# Shaping an antibody against an MmcQ-like protein

The target is an MmcQ-like protein from Rhodobacterales: MSDPDITALCAALPGASCSQPFGPEADVWKLAGKIFAIVSTMGGGVSVKCRDTETAHLLIEMGRATPAPYLPRGGWVRIMPGTMPPDELAERIATSYAVIRASLPKRLRDQTLA

The starting antibody Fv has a heavy chain (HC) and a light chain (LC), each numbered sequentially: VH: EVQLVQSGAEVKKPGASVKVSCKASGYTFTSYNIHWVRQAPGQGLEWIGYINLKEGIATYRRKFQGRVTMTADTSTSTVYMELSSLRSEDTAVYYCARMPPPYTKKGFDYWGQGTLVTVSS VL: DVQVTQSPSSLSASVGDRVTITCRSSQSNKDEEVRIVFSWYLHKPGKAPQLLIYEDSKRASGVPDRFSGSGSGTDFTLTISSLQPEDFATYYCQQIVLDLRTFGQGTKVEIK

Predicted complex (target, then binder):
């Protein structure tokens, strides 16, 4: 699901930037240099970080997501097109952004609120 | 025994399309992805993309976006790759290859025999 | 565009020699969240390619232990510890990042 809604959701998040460091087939969304979403431009889904590793395991066990390949730290899932309602997907993207923002040094976190 | 059997050689003119088939046998068809790789004369291997057979969703290298379509027929265990707007540089041997789902990090363990596509004016 | 550079482009060696082929990714992977991995393939004229190594260093089923892979970051190596007559072929590395794959340009190994 690389439709305009995912791109618009990521672009609206404060301080979000997009680049293609691994080639044009994936948009990599970052906050202050840290990835919060990887969006396929060719229908390969979106990878997001969950609130914790137990949430990621649950989503995978329920069949709502798959493990995100080549993201070896825990907590990342890949959500394939058609496996999740759009409003829930938007919440997963917002949660990933929030988790990444919370991991930033305090000065950088405070700047995204100002 | 795992087998991937491809359709025969094709000769096409520039601007035409070609559709290559890859019939799988010897394993559960939807449990593996099918990738396509080509080799032009005197050149190396070039990855084109793949189709996830469980979901029916394909991913293509950007170079081929808009010209390639991968589809599958689960009733015949056959994957198709169609390449349109052919040019002489599309002359190559086209291979299908299977792979476990991407998160398993494995490689292409079984390959088709290859299909020569010649594009000449 | 992603590029993967193999070296050397070709080499000649005798049976029993140790052969080393290197691949380097053009991508600077400074993001700790994303891992770049490599596979290695052997390709003989008229035959389909054959998987030798996956996930940097793991041998595929049936591949002799004279083949080994190593490396990290952006630099990866295939080693053939004692070259055999059946090993003359063209060797390709393949970079994998996310679900995207890029082959190196190949290394032709010729038996003297």
């Amino acid at each position: 699901m690389s439709d305009p809604d995912i791109t618009a959701l990521c672009a609206a998040l404060p301080g979000a930037s997009c680049s293609q460091p691994f080639g044009p087939e994936a948009d990599v969304w970052k906050l202050a240099g840290k990835i919060f979403a990887i969006v396929s431009t060719m229908g390969g889904g979106v990878s997001v970080k969950c609130r914790d590793t137990e949430t990621a395991h649950l989503l995978i066990e329920m069949g709502r997501a798959t493990p995100a390949p080549y993201l070896p730290r825990g907590g990342w899932v890949r959500i394939m097109p058609g496996t999740m309602p759009p409003d829930e997907l938007a919440e997963r993207i917002a949660t990933s952004y929030a988790v990444i923002r919370a991991s930033l040094p305090k000065r950088l976190r405070d700047q995204t609120l100002a | 025994e795992v087998q991937l059997v491809q359709s025969g050689a094709e000769v096409k003119k520039p601007g035409a399309s070609v559709k290559v088939s890859c019939k799988a046998s010897g394993y559960t068809f939807t449990s593996y992805n099918i990738h396509w790789v080509r080799q032009a004369p005197g050149q190396g291997l070039e990855w084109i993309g793949y189709i996830n057979l469980k979901e029916g969703i394909a991913t293509y290298r950007r170079k081929f976006q808009g010209r390639v379509t991968m589809t599958a027929d689960t009733s015949t265990s056959t994957v198709y790759m169609e390449l349109s707007s052919l040019r002489s540089e599309d002359t190559a041997v086209y291979y299908c290859a299977r792979m476990p789902p991407p998160y398993t990090k494995k490689g292409f363990d079984y390959w088709g025999q290859g299909t020569l596509v010649t594009v000449s004016s | 565009d992603v590029q993967v550079t193999q070296s050397p482009s070709s080499l000649s060696a005798s049976v029993g020699d140790r052969v080393t082929i290197t691949c380097r990714s053009s991508q600077s992977n400074k993001d700790e969240e994303v891992r770049i991995v490599f596979s290695w393939y052997l390709h003989k004229p008229g035959k389909a390619p054959q998987l030798l190594i996956y996930e940097d260093s793991k041998r595929a089923s049936g591949v002799p232990d004279r083949f080994s892979g190593s490396g990290s970051g952006t630099d990866f190596t295939l080693t053939i510890s004692s070259l055999q007559p059946e090993d003359f072929a063209t060797y390709y590395c393949q970079q994998i990042v996310l679900d995207l794959r890029t082959f190196g340009q190949g290394t032709k190994v010729e038996i003297k």

All structures and binding effects described here are predicted by computation, and none is measured.

## The light-chain loops

What happens when LC R35F puts an aromatic ring in CDR-L1? The swap comes out about level in the prediction, so the start remains the running best. The arginine lies against the target's P72 and shares a backbone hydrogen bond with its Y70. Phenylalanine keeps P72 and reaches target R73, but loses that bond. Nearby contacts are both gained and lost, and the changes may simply cancel.

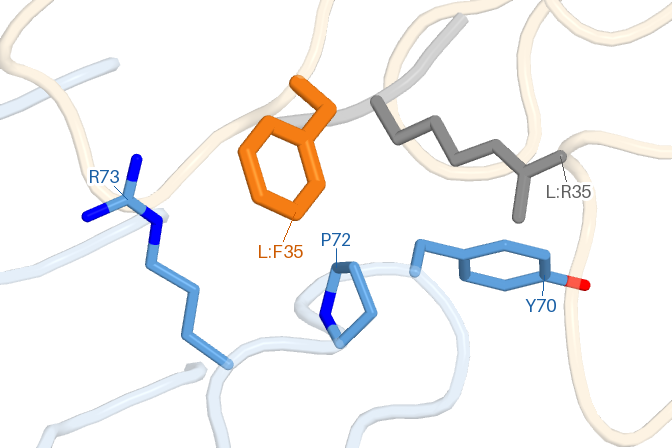
LC R35F beside target Y70, P72 and R73, with the old side chain gray, the new one orange and target residues blue. Dashes in these pictures mark polar contacts in a single prediction; the text follows the consensus of the predictions, so the two can differ.

How does a ring fare two positions earlier, with LC E33W? This design comes out far behind and is dropped. The glutamate hydrogen-bonds to the target's W76, whereas with tryptophan no reliable binding pose is predicted.

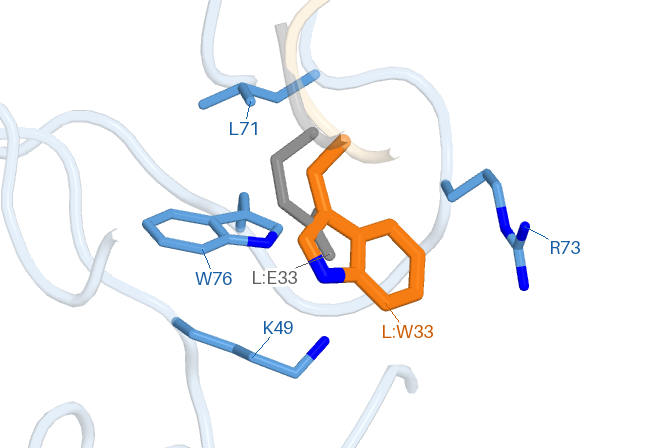
LC E33W with target K49, L71, R73 and W76.

And LC E33Y, with a smaller ring and a hydroxyl? It also falls far behind in the prediction, so glutamate stays. Again the antibody cannot be placed with confidence. Together, the two rounds suggest that the site by target W76 dislikes bulky rings, favors a negative charge, or both.

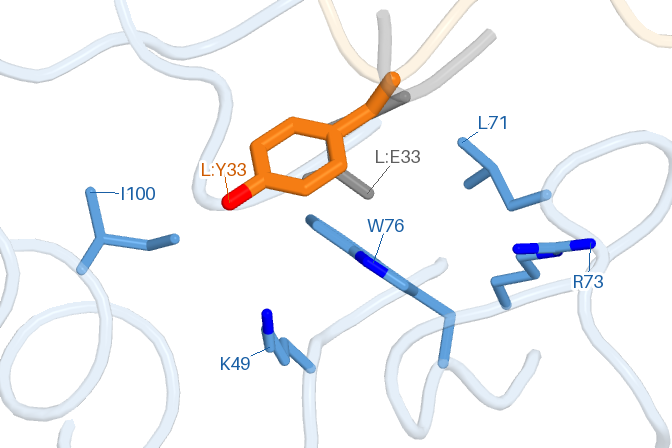
LC E33Y with target K49, L71, R73, W76 and I100.

What does LC D99T do in CDR-L3? The prediction puts it behind the running best, and it is set aside. The aspartate forms a salt bridge with the target's R78, while the variant's pose is uncertain. Neutral threonine cannot supply that charge pairing, which probably accounts for the loss.

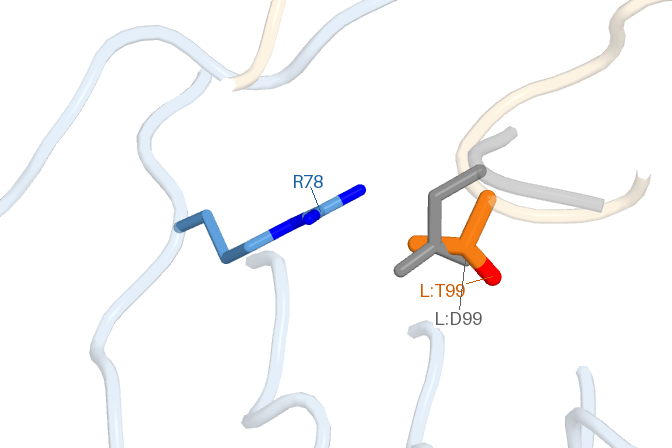
LC D99T near target R78, with the variant laid onto the earlier design's pose.

## CDR-H3 and the target loop around Y70

Suppose HC K105P in CDR-H3 and LC R35E remove two positive charges at once: what follows? The pair comes out roughly even and is not kept. Proline rests against target Y70 as lysine does, and glutamate preserves both the backbone bond to Y70 and the contact with target P72. These interactions seem not to need a positive charge.

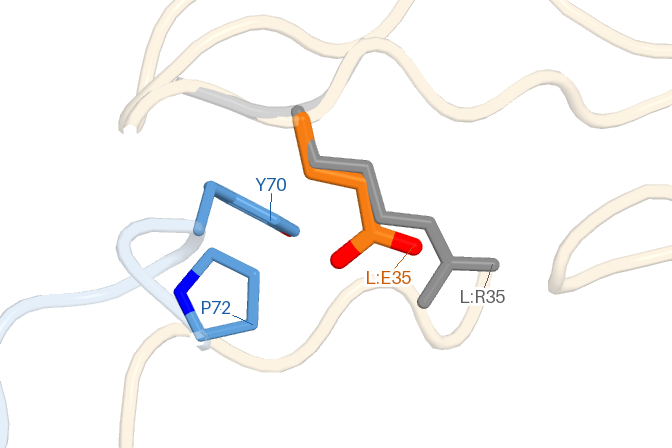
LC R35E, one of the paired swaps, with target Y70 and P72.

What about shrinking a CDR-H3 side chain with HC Y103V? The prediction is about unchanged, and tyrosine stays. Its ring touches the target's P67, while valine finds no lasting partner. Elsewhere, HC R61 loses its salt bridge to target E25, but HC P102 meets target P69 and LC L100 meets target F22, perhaps in compensation.

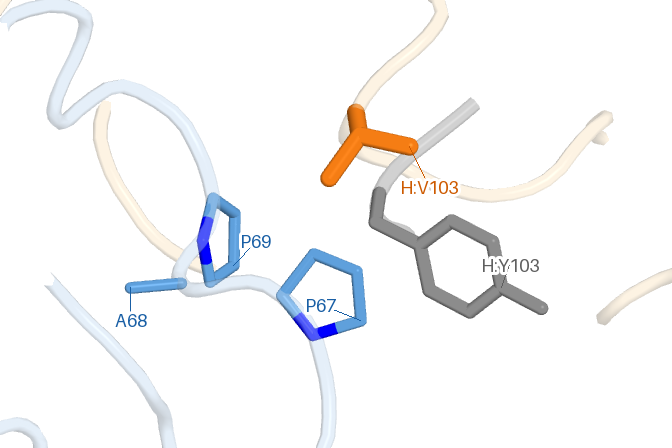
HC Y103V with target P67, A68 and P69.

## CDR-H2 and CDR-L1

Where does HC N52I, a polar-to-hydrophobic swap in CDR-H2, land? It comes out ahead in the prediction and becomes the running best. Asparagine has no stable contact with the target, and isoleucine only grazes its R78. Meanwhile, LC R35 loses its hold on target Y70 and P72, and LC V37 eases away from Y70. The contacts do not explain this gain.

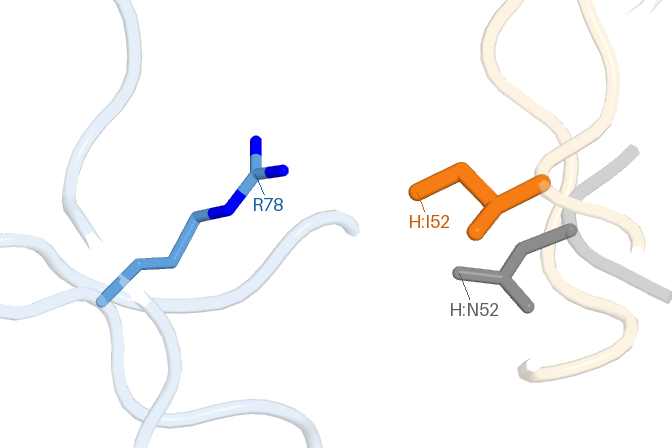
HC N52I beside target R78.

With that isoleucine in place, what does LC V37D do in CDR-L1? It finishes about level, leaving the running best as it is. Valine only brushes target Y70, whereas aspartate sits against it, and the LC R35 contacts return. In a possible trade, LC E33 lets go of target W76 and HC Q65 of target M42.

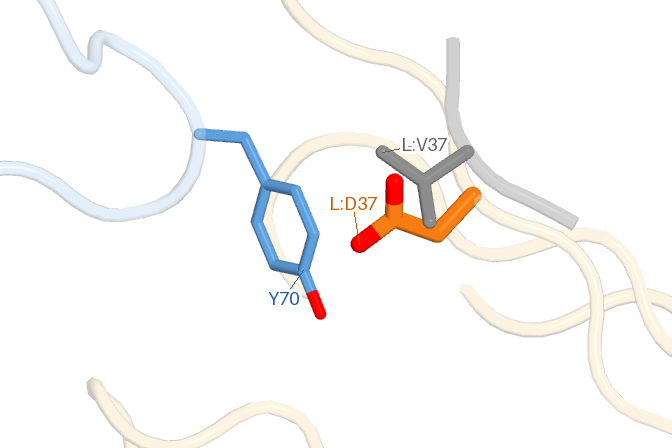
LC V37D beside target Y70.

What if LC V34W enlarges another valine in that loop? The design comes out far behind in the prediction and is discarded. Valine nestles against the target's F22, and the tryptophan variant has no dependable pose. A likely reading is that the space suits a small hydrophobic group and cannot hold a double ring.

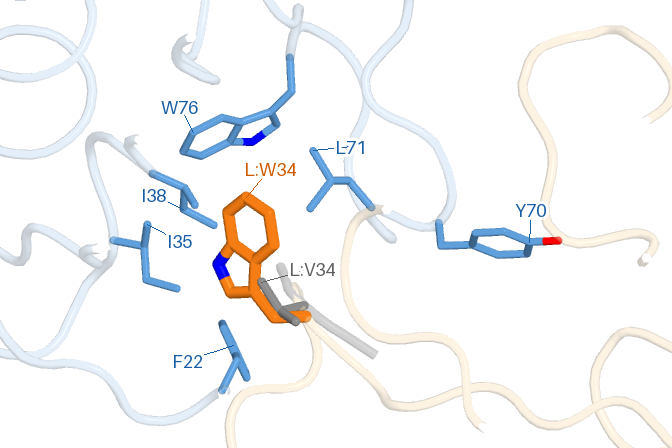
LC V34W among target F22, I35, I38, Y70, L71 and W76.

Back in CDR-H2, how does HC E55F compare? This round comes out ahead, giving a new running best. Glutamate only skims the target's T66 and M80, while phenylalanine settles against both and against T83. Methionine and the methyl groups of threonine plausibly suit a nonpolar ring better than a charge. LC R35 also regains its contacts with target Y70 and P72.

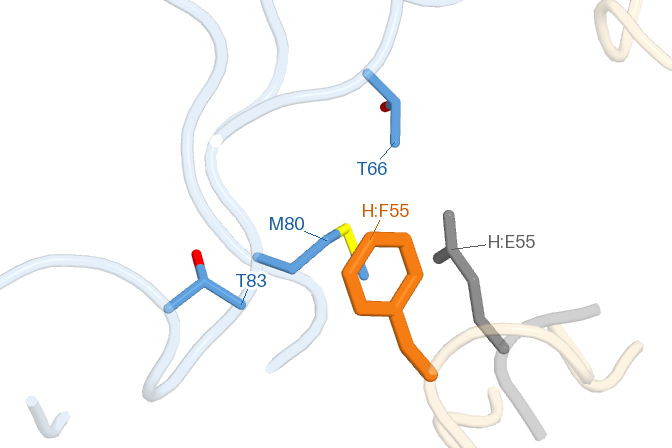
HC E55F with target T66, M80 and T83.

What comes of pairing LC Q27L with LC V37D in CDR-L1? Together they come out ahead in the prediction, and both are carried forward. Leucine gives up glutamine's hydrogen bond to the backbone of target P21 but stays against target F22, a natural partner for a hydrocarbon side chain. Aspartate contacts target Y70 as valine does, LC R35 now leans on Y70 too, and LC E33 loses its hydrogen bond to target W76. LC V37D alone is about neutral, which hints at the leucine, but that round uses an earlier design, so the credit stays with the pair.

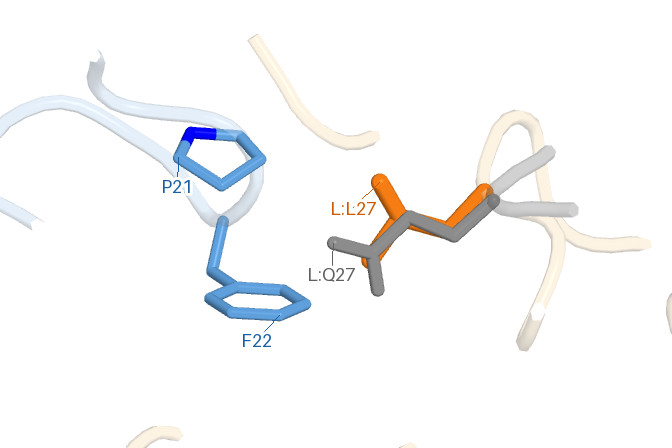
LC Q27L, one of the paired swaps, with target P21 and F22.

How does the same loop respond to LC D31F? The variant runs about even with the running best, so aspartate remains. Here the aspartate makes a salt bridge to the target's K30 and touches its I35. Phenylalanine instead meets target P21 and F22, while LC E33 takes up I35. One set of contacts apparently substitutes for the other.

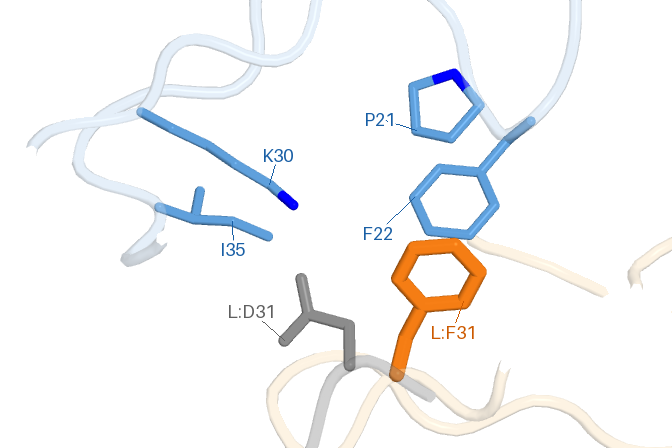
LC D31F with target P21, F22, K30 and I35.

## CDR-L3 and the target's Y70

What happens when LC I96G removes a CDR-L3 side chain altogether? The swap comes out ahead in the prediction and joins the running best. Isoleucine presses on target Y70, which glycine hardly reaches. LC R101 now contacts Y70, LC V34 reaches target L71, and LC E33 recovers its bond to target W76. However, HC Y50 loses a hydrogen bond to target R78, and LC R35 stops leaning on Y70. Extra room or flexibility may let the loops settle more favorably.

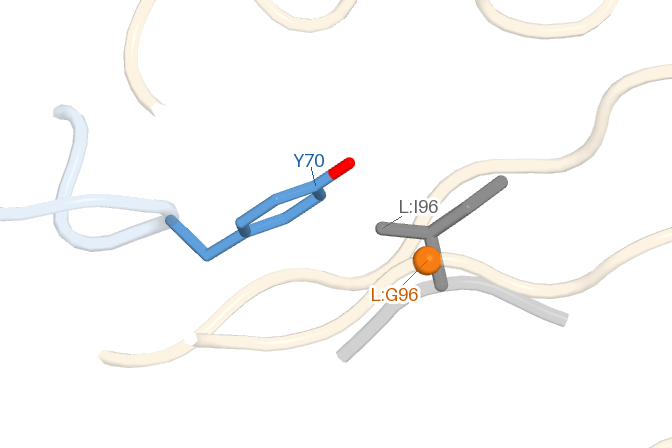
LC I96G beside target Y70.

And LC R101Y, in the same loop? The prediction places it ahead, and it is kept. Tyrosine makes only glancing contact with target Y70, less than arginine does, but HC Y50 regains its hydrogen bond to target R78 and LC D99 fits more closely against R78. The benefit may therefore be indirect, perhaps because one less positive charge makes the target's arginine easier to accommodate.

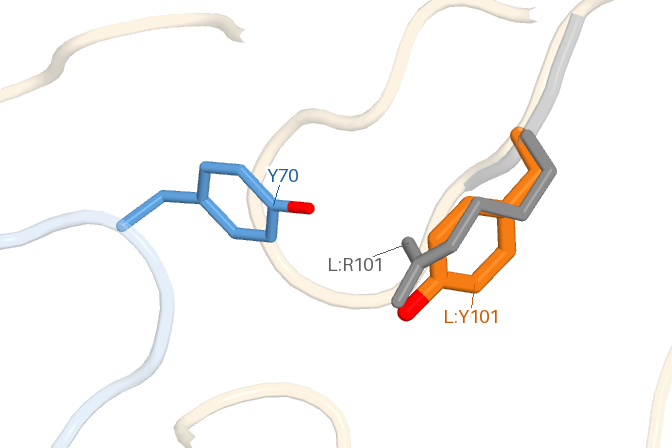
LC R101Y beside target Y70.

## The whole interface

The best design overall carries HC N52I and E55F with LC Q27L, V37D, I96G and R101Y, and comes out far ahead of the start in the prediction, with a confidently modelled interface.

Its sequence is: VH: EVQLVQSGAEVKKPGASVKVSCKASGYTFTSYNIHWVRQAPGQGLEWIGYIILKFGIATYRRKFQGRVTMTADTSTSTVYMELSSLRSEDTAVYYCARMPPPYTKKGFDYWGQGTLVTVSS VL: DVQVTQSPSSLSASVGDRVTITCRSSLSNKDEEVRIDFSWYLHKPGKAPQLLIYEDSKRASGVPDRFSGSGSGTDFTLTISSLQPEDFATYYCQQGVLDLYTFGQGTKVEIK

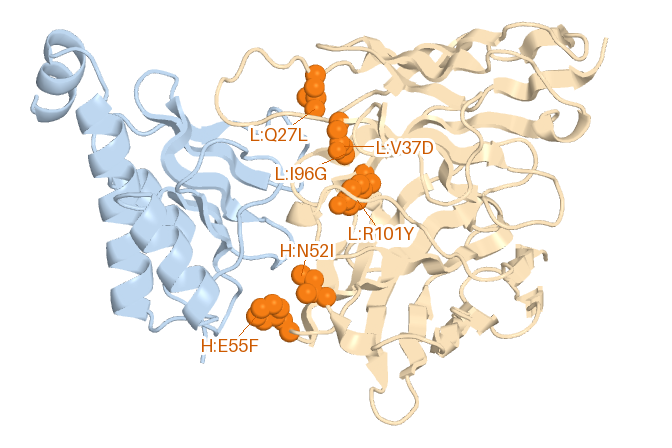
The final complex, with the target pale blue, the binder pale orange and side chains that differ from the start as orange spheres.

So what does this target want? The predictions favor hydrophobic side chains at HC 52 and 55, by the target's M80. Around target F22, they favor a compact valine at LC 34 and leucine at LC 27, the latter tested only alongside LC D37, which in the final model hydrogen-bonds to target Y70. Also near Y70, they prefer glycine at LC 96 and tyrosine at LC 101. Acids suit LC 99, paired with target R78, and LC 33, by target R73 and W76.

HC 103, HC 105, LC 31 and LC 35 tolerate the swaps tried without clear gain. What the predictions argue against is a bulky ring at LC 33 or 34, or giving up the acid at LC 99.